Target, mycothiol acetyltransferase from Pseudomonadota: MTLHVLPVDYQNPTHRQALVMLLDAYAQDPMGGGEPLAQDVKARLCDDLAARTDAASFIAWLDKAPVGLVNCIEGYSTFKARPLMNIHDIAVLPGHRGTGVGQALLAAAEQHAKSRGCCKLTLEVLTGNSRALKSYLGFGFEPYALDPAAGQASFMQKWL
Starting binder, a 63-residue minibinder: QYDIDKPLTLEERKRYVTRMARLYPANKKVIKAIKDWLKENKDKEITYEDFYEKFMELYEKYK

Structure prediction before any mutation:
């Protein structure tokens, strides 16, 4: 069996079906929120992503089976005056974790970010997700902090 | 149930030149090279993976 990471064409029916399945499986995972995607999200997501100029997705295929997904959204680093690439979602099906799939997805996101002229990759990880945190540290991610004495940044939200 | 190995139609090949060039910002040399390769291979079956691998080879060569 051979693992291939390929960019998603949001208009290709096979790619769309795989992307929605993988993201929905992740949404139902405890580390992804524990609830399925809403039906209207499943119906519109790929069309919405296709309409963006800053979105890219990659799927890891083990032969013909989709086993992992990464969704990237390009952002901007004001301090560097360069783009950055945010890894919005990265998910590997439970039966395929710890087999190198996550690392292959990270490598594809990194290659894409470099081609876009990005100065860094960014992601959010739950501190209770020790497997993912260990994986990201091993890939070269580090906690964001300006002055270590001031602590680490928190990811915060306000619903509108 | 996923038909990832389906050969690309000629129309899909044209569409994917544009899509790949936007995903990986490609100059005129890369665009000409991938078009020439597609012309040389018009009678061969080319999958999405074949196209992507060749595009990336040419992108890295001429970027």
């Amino acid at each position: 069996m051979t693992l291939h990471v390929l960019p998603v064409d949001y208009q290709n029916p096979t790619h769309r079906q795989a992307l929605v399945m993988l993201l929905d499986a992740y949404a139902q995972d405890p580390m992804g929120g524990g609830e399925p995607l809403a039906q209207d999200v499943k119906a519109r997501l790929c069309d919405d992503l296709a309409a963006r100029t800053d979105a890219a997705s990659f799927i890891a295929w083990l032969d013909k089976a989709p086993v992992g997904l990464v969704n990237c959204i390009e952002g901007y680093s004001t301090f560097k005056a360069r783009p950055l690439m945010n890894i919005h979602d990265i998910a590997v099906l439970p039966g395929h974790r710890g087999t190198g799939v996550g690392q292959a997805l990270l490598a594809a996101a990194e290659q894409h970010a470099k081609s876009r002229g990005c100065c860094k990759l960014t992601l959010e990880v739950l501190t209770g997700n020790s497997r993912a945190l260990k994986s990201y540290l091993g890939f070269g991610f580090e906690p964001y902090a300006l002055d270590p004495a001031a602590g680490q940044a928190s990811f915060m939200q306000k619903w509108l | 149930q996923y038909d990832i190995d389906k050969p690309l139609t000629l129309e899909e090949r044209k569409r994917y030149v544009t899509r790949m060039a936007r995903l990986y910002p490609a100059n005129k040399k890369v665009i000409k090279a991938i078009k020439d390769w597609l012309k040389e291979n018009k009678d061969k079956e080319i999958t999405y993976e074949d196209f992507y691998e060749k595009f990336m080879e040419l992108y890295e060569k001429y970027k």

The binder sits on a patch of the target built from several elements. One edge strand supplies H4, V5, L6 and P7, and the loop after it supplies V8, D9, Q11 and N12. A helix follows with T14, H15, Q17 and A18. A56, F58, W61 and P66 come from neighbouring strands, K64 from the loop between them, and Q111, H112, S115 and R116 from a second helix. The surface is therefore mixed: greasy around L6 and P7, negatively charged at D9, polar along the second helix.

The starting binder meets it with three regions. Its N-terminal loop places Y2 against T14, Q17, A18, W61 and P66, with I4 and D5 near K64. Its first helix runs R15, Y16, R19, M20, R22 and L23 past D9, P7 and H112, then turns into a loop at Y24 and P25. Its third helix lays Y48, E49 and Y52 along H4, L6 and P7, with Y59 further on by S115.

All of this comes from computation: structures are modelled, and every shift in binding is a prediction, not a measurement. Each round below applies one or two substitutions to the working design, the best found so far. Try to guess each result from the chemistry before reading it.

The first round combines R19→K on helix 1 with M56→Y on helix 3. In the starting design R19 forms a salt bridge with the target's D9 and lies against it, while M56 makes only slight contact with Q111. The pair is predicted to bind much more weakly, so the starting binder remains the working design. The model gives no reliable placement for either new side chain, so the contacts offer no explanation, and the two effects cannot be separated.

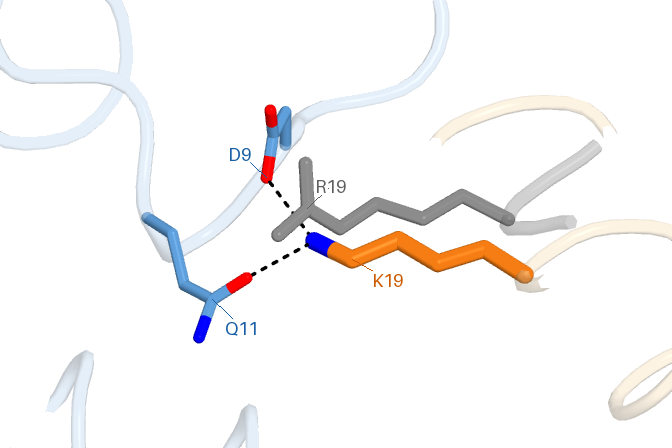
R19→K, with the old side chain in gray, the new one in orange and the target's D9 and Q11 in blue. Only one of the repeated predictions is pictured each time, with dashes for its possible hydrogen bonds; the text counts only contacts that most of the models share.

Next comes Y48→W on helix 3. Y48 lies against L6, P7 and H15 of the target, and its side chain hydrogen-bonds to the backbone of P7. Predicted affinity falls sharply, and the working design is unchanged. No dependable pose emerges for W48. A likely reason is that tryptophan is bulkier and lacks tyrosine's hydroxyl, so it cannot reproduce that hydrogen bond.

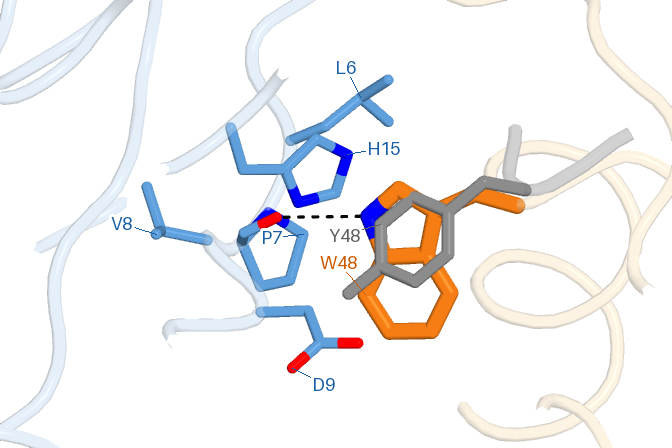
Y48→W beside the target's L6, P7, V8, D9 and H15.

The third round returns to position 56 with a single substitution, M56→F. The methionine it replaces has just a light touch on Q111. In silico the variant underperforms the working design, which stays in place. F56 cannot be placed with confidence, so its contacts say little; perhaps a rigid ring is harder to accommodate here than a flexible methionine.

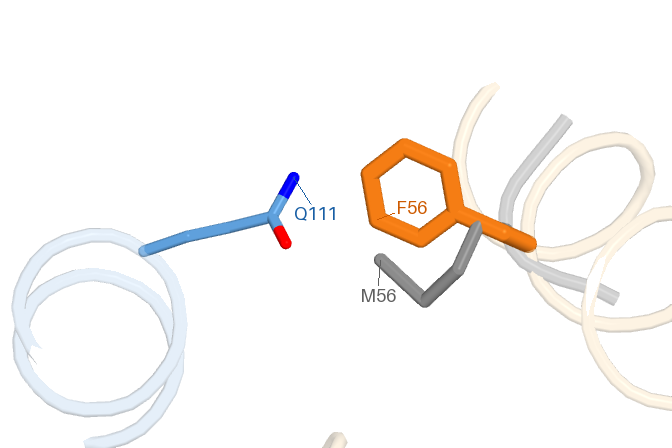
M56→F near the target's Q111.

Now Y59→R, toward the end of helix 3, where the tyrosine rests on S115 of the target's second helix. This variant is predicted to bind more tightly, and it becomes the working design. Yet R59 only grazes S115, less than the tyrosine did. Elsewhere, Y24 gains contacts with Q111 and H112, D5 settles against K64, and Y16 loses its hydrogen bond to N12. The direct contacts at position 59 do not explain the gain.

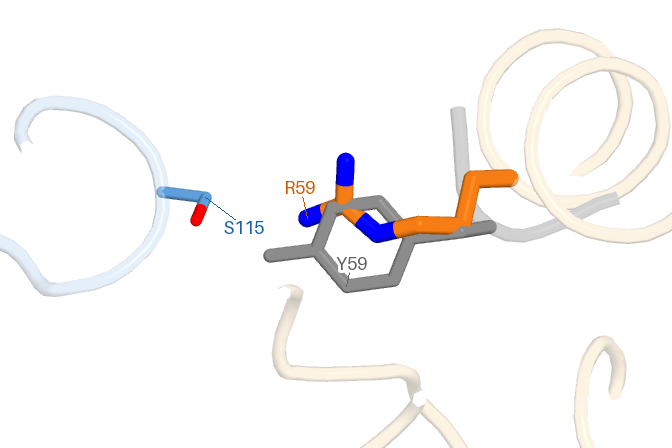
Y59→R beside the target's S115.

With R59 in place, the next substitution is Y24→F, in the loop after helix 1. Y24 touches Q111, H112 and S115. Predicted affinity hardly moves, and the variant is not carried forward. F24 keeps Q111 and H112, exchanges S115 for F58, and leaves L23 touching A56. Since only a hydroxyl is removed, the ring probably does most of the work here.

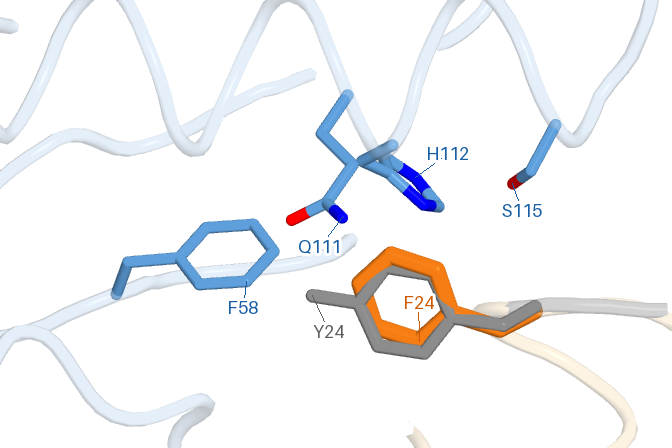
Y24→F among the target's F58, Q111, H112 and S115.

Two neighbours on helix 1 change together: R22→M and L23→D. R22 reaches the target through a backbone hydrogen bond to R116. L23 nestles against P7 and H112, and its backbone hydrogen-bonds to H112 and S115. The double variant is predicted to bind more weakly and is set aside. M22 keeps the backbone bond, whereas D23 retains only faint contact with H112, S115 and R116, and M20 also loses P7. A charged side chain probably suits the greasy spot at P7 poorly, although the pairing leaves the blame unproven.

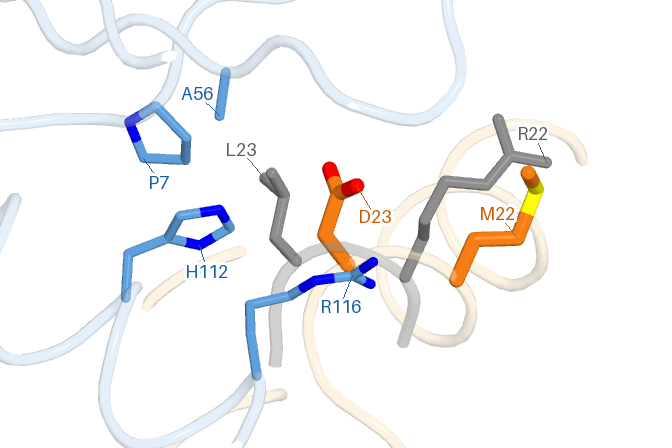
L23→D and R22→M near the target's P7, A56, H112 and R116.

The following round makes one change, P25→G, in the same loop. P25 leans on S115. The result is a large predicted loss of affinity, and the working design holds. G25 makes only marginal contact with S115, and Y24 no longer reaches H112. Glycine has no side chain and adds flexibility, so the loop may hold its shape less well.

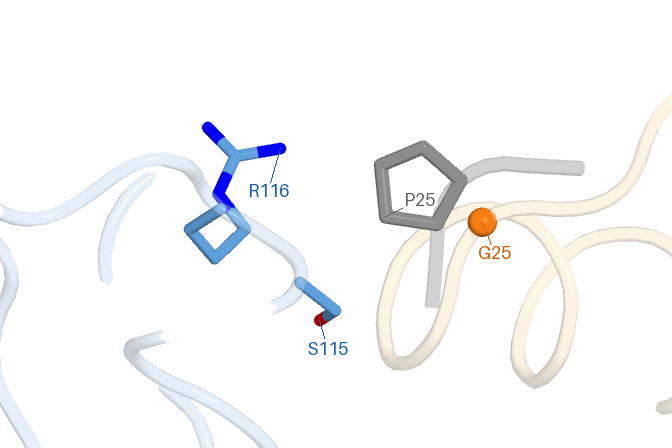
P25→G by the target's S115 and R116.

Position 59 comes up again, this time as R59→S. The arginine, part of the working design, has only a slight contact with S115. The substitution is expected to hurt binding badly, and R59 stays. S59 has no trustworthy pose. So small a contact cannot account for so large a drop; one possibility is that the position needs a longer side chain, as both tyrosine and arginine provide.

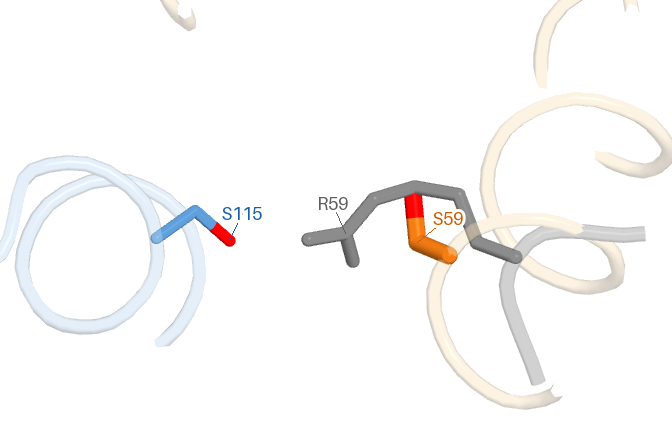
R59→S near the target's S115.

Two tyrosines change at once: Y16→F on helix 1 and Y52→M on helix 3. Y16 hydrogen-bonds to D9 and lies against it, while Y52 covers L6 and P7. The pair is predicted to bind far more weakly, and neither change is kept. The model settles on no clear pose. Phenylalanine cannot make Y16's side-chain hydrogen bond, and methionine gives up Y52's aromatic ring, but the round does not show which loss matters more.

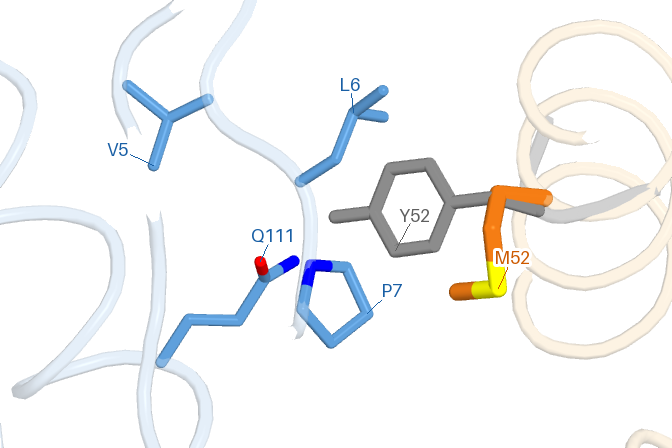
Y52→M, laid onto the earlier design's pose, with the target's V5, L6, P7 and Q111.

D3→Q moves to the N-terminal loop, where D3 has slight contacts with T14 and K64. Predicted affinity stays about level, and the working design does not change. Q3 keeps a faint touch on T14 but not on K64. Around it, Y16 regains a hydrogen bond to N12, while R19 gives up its salt bridge with D9 for contact with Y10. A residue at the rim of the interface plausibly has little influence either way.

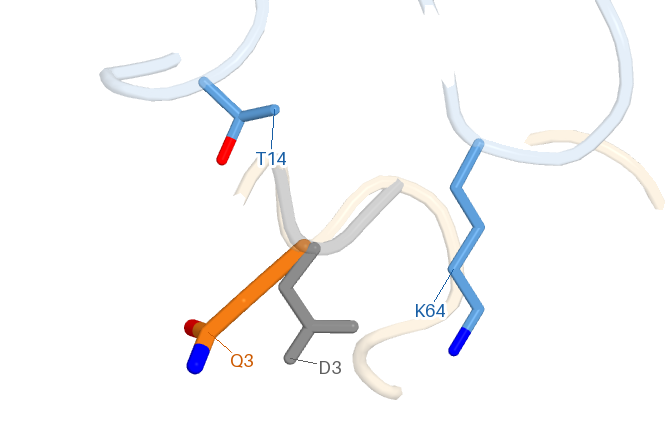
D3→Q beside the target's T14 and K64.

The next round pairs M20→F on helix 1 with Y24→F in the loop beyond it. M20 covers P7; Y24 touches Q111, H112 and S115. Together they outperform the working design in silico and replace it. F20 still covers P7, and F24 reaches F58 while keeping all three earlier neighbours. Because Y24→F alone made little difference on this same background, M20→F probably matters to the gain, by itself or in combination. An aromatic ring against a proline is a plausible benefit.

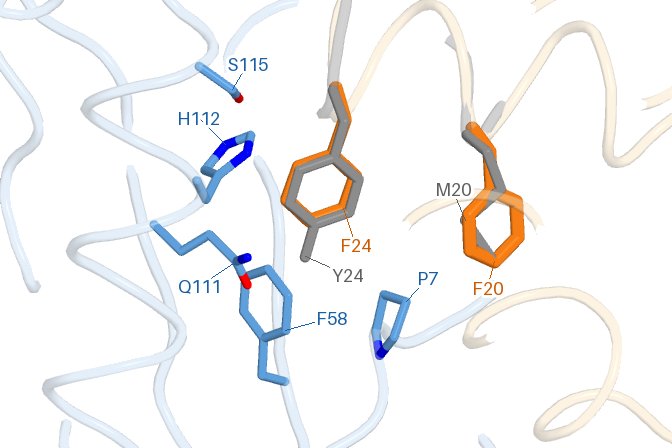
Y24→F and M20→F with the target's P7, F58, Q111, H112 and S115.

Position 3 returns with D3→E, which keeps the negative charge on a longer side chain. D3 still has only light contacts with T14 and K64. The prediction is essentially unchanged, and the aspartate stays. E3 touches T14 lightly and no longer meets K64, while F24 loses S115. As with glutamine, the small contact here fits a small effect.

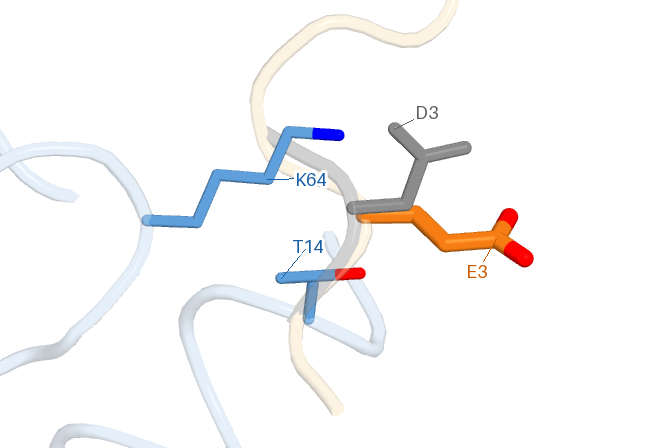
D3→E beside the target's T14 and K64.

L23→H on helix 1 is then joined by Y52→E on helix 3. L23 sits against P7 and H112 and makes backbone hydrogen bonds to H112 and S115; Y52 lies over L6 and P7. Predicted affinity drops steeply, and the working design survives intact. No confident placement is available for H23 or E52. Both substitutions put more polar groups where the target is greasy, a likely handicap, though their separate shares are unknown.

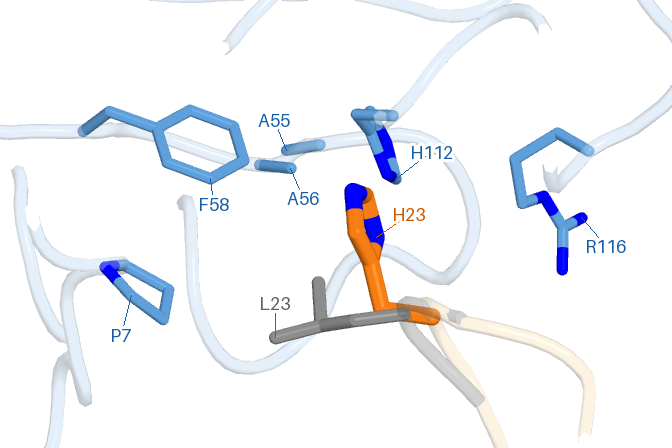
L23→H, laid onto the earlier design's pose, with the target's P7, A55, A56, F58, H112 and R116.

R19→Y revisits the middle of helix 1. In the current working design, R19's side chain hydrogen-bonds to the backbone of V8. The substitution is predicted to tighten binding and is carried forward. Y19 keeps that hydrogen bond and also rests against D9, even as L23, F24 and P25 each lose a contact on the second target helix. Tyrosine probably helps by joining a polar hydroxyl to a broad ring.

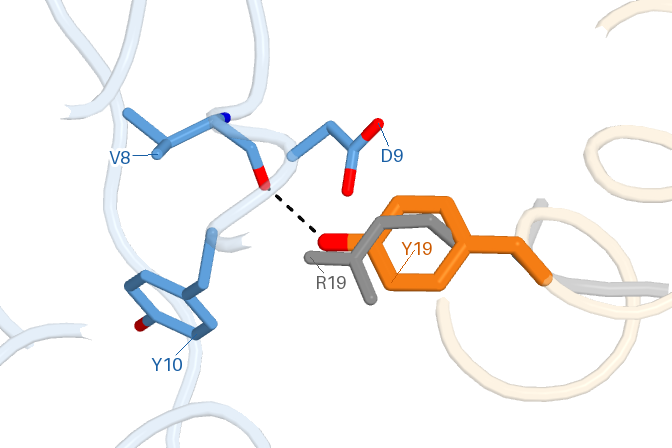
R19→Y beside the target's V8, D9 and Y10.

One turn earlier on the same helix, R15→F replaces an arginine that forms a salt bridge with D9 and lies along Q11. The variant is expected to bind much more weakly, so R15 remains. F15 has no reliable pose. The simplest inference is electrostatic: phenylalanine carries no positive charge to pair with D9.

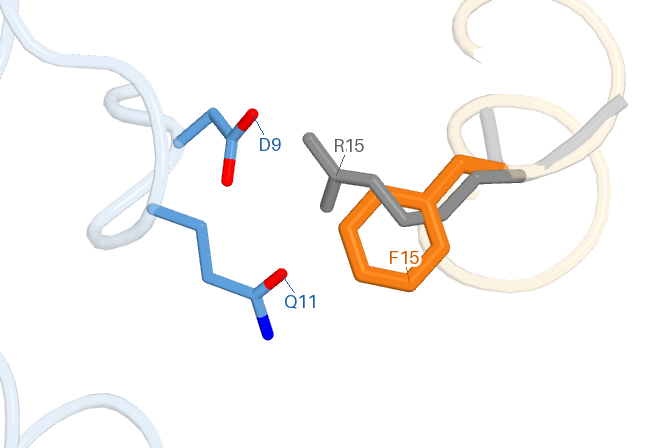
R15→F, laid onto the earlier design's pose, with the target's D9 and Q11.

P25→L tests the loop again. In the working design P25 makes slight contact with S115 and R116. Binding is predicted to be about the same, and the proline is retained. L25 lies more firmly on R116, F24 gains P7 and R59 gains S115, but R15 loses Q11 and L23 loses both P7 and its backbone bond to H112. These gains and losses may roughly cancel.

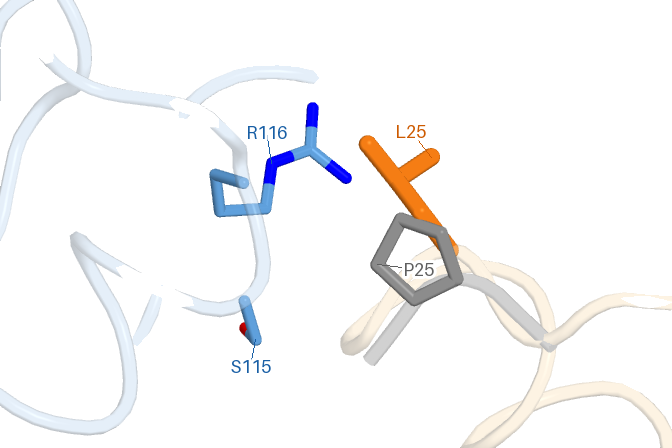
P25→L near the target's S115 and R116.

F20→W on helix 1 is coupled with E49→D on helix 3. F20 covers P7; E49 hydrogen-bonds to H4 and lies against H4 and L6. The double variant is predicted to bind far more weakly, leaving the working design as it was. Strikingly, W20 still meets P7 and D49 keeps all of E49's contacts; only R15's touch on Q11 disappears. The contacts do not explain the drop, nor can it be assigned to either change.

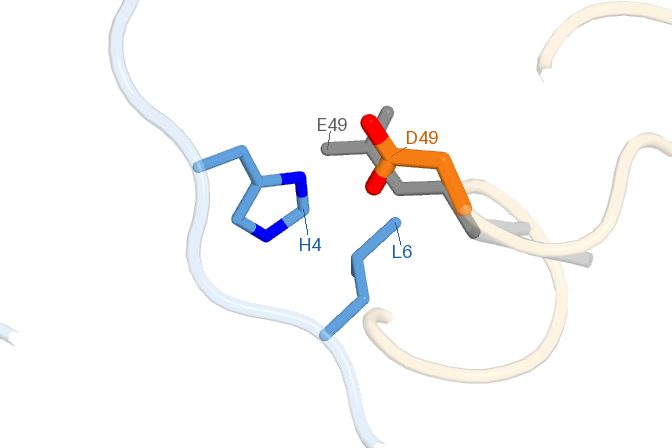
E49→D beside the target's H4 and L6.

The best design overall carries R19→Y, M20→F, Y24→F and Y59→R: QYDIDKPLTLEERKRYVTYFARLFPANKKVIKAIKDWLKENKDKEITYEDFYEKFMELREKYK

It is predicted to bind much more tightly than the starting binder, through a confidently modelled interface.

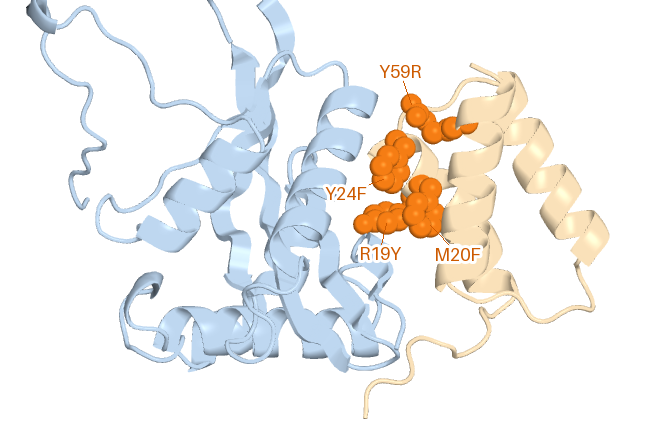
The whole final complex, with the target in pale blue, the binder in pale orange and the side chains that differ from the start as orange spheres.

What does this target want from a binder? Around D9, the predictions favor a positive charge at position 15 and tyrosine at 19, where a ring and a hydroxyl both find partners. Y16 also meets D9 and is best kept, though its only substitution came alongside another. Over L6 and P7, they favor tyrosine at 48, where even tryptophan is costly. Tyrosine at 52, leucine at 23 and phenylalanine at 20 look similarly suited to this greasy strip, but the evidence there comes from paired changes. Glutamate at 49 is a sensible default opposite H4, with the same caution.

Near the second target helix, position 24 wants an aromatic ring, with or without a hydroxyl. Position 25 accepts proline or leucine but not glycine. Position 59 favors arginine over tyrosine and tolerates serine poorly, for reasons the contacts leave open. Methionine at 56 is better left alone, while position 3 is permissive. Y2 and I4 make substantial contacts but were never varied, so their importance is untested. Overall, the predictions favor aromatic residues that keep useful polar groups, and advise against losing the charge facing D9, putting polar groups over P7, or loosening the loop after helix 1.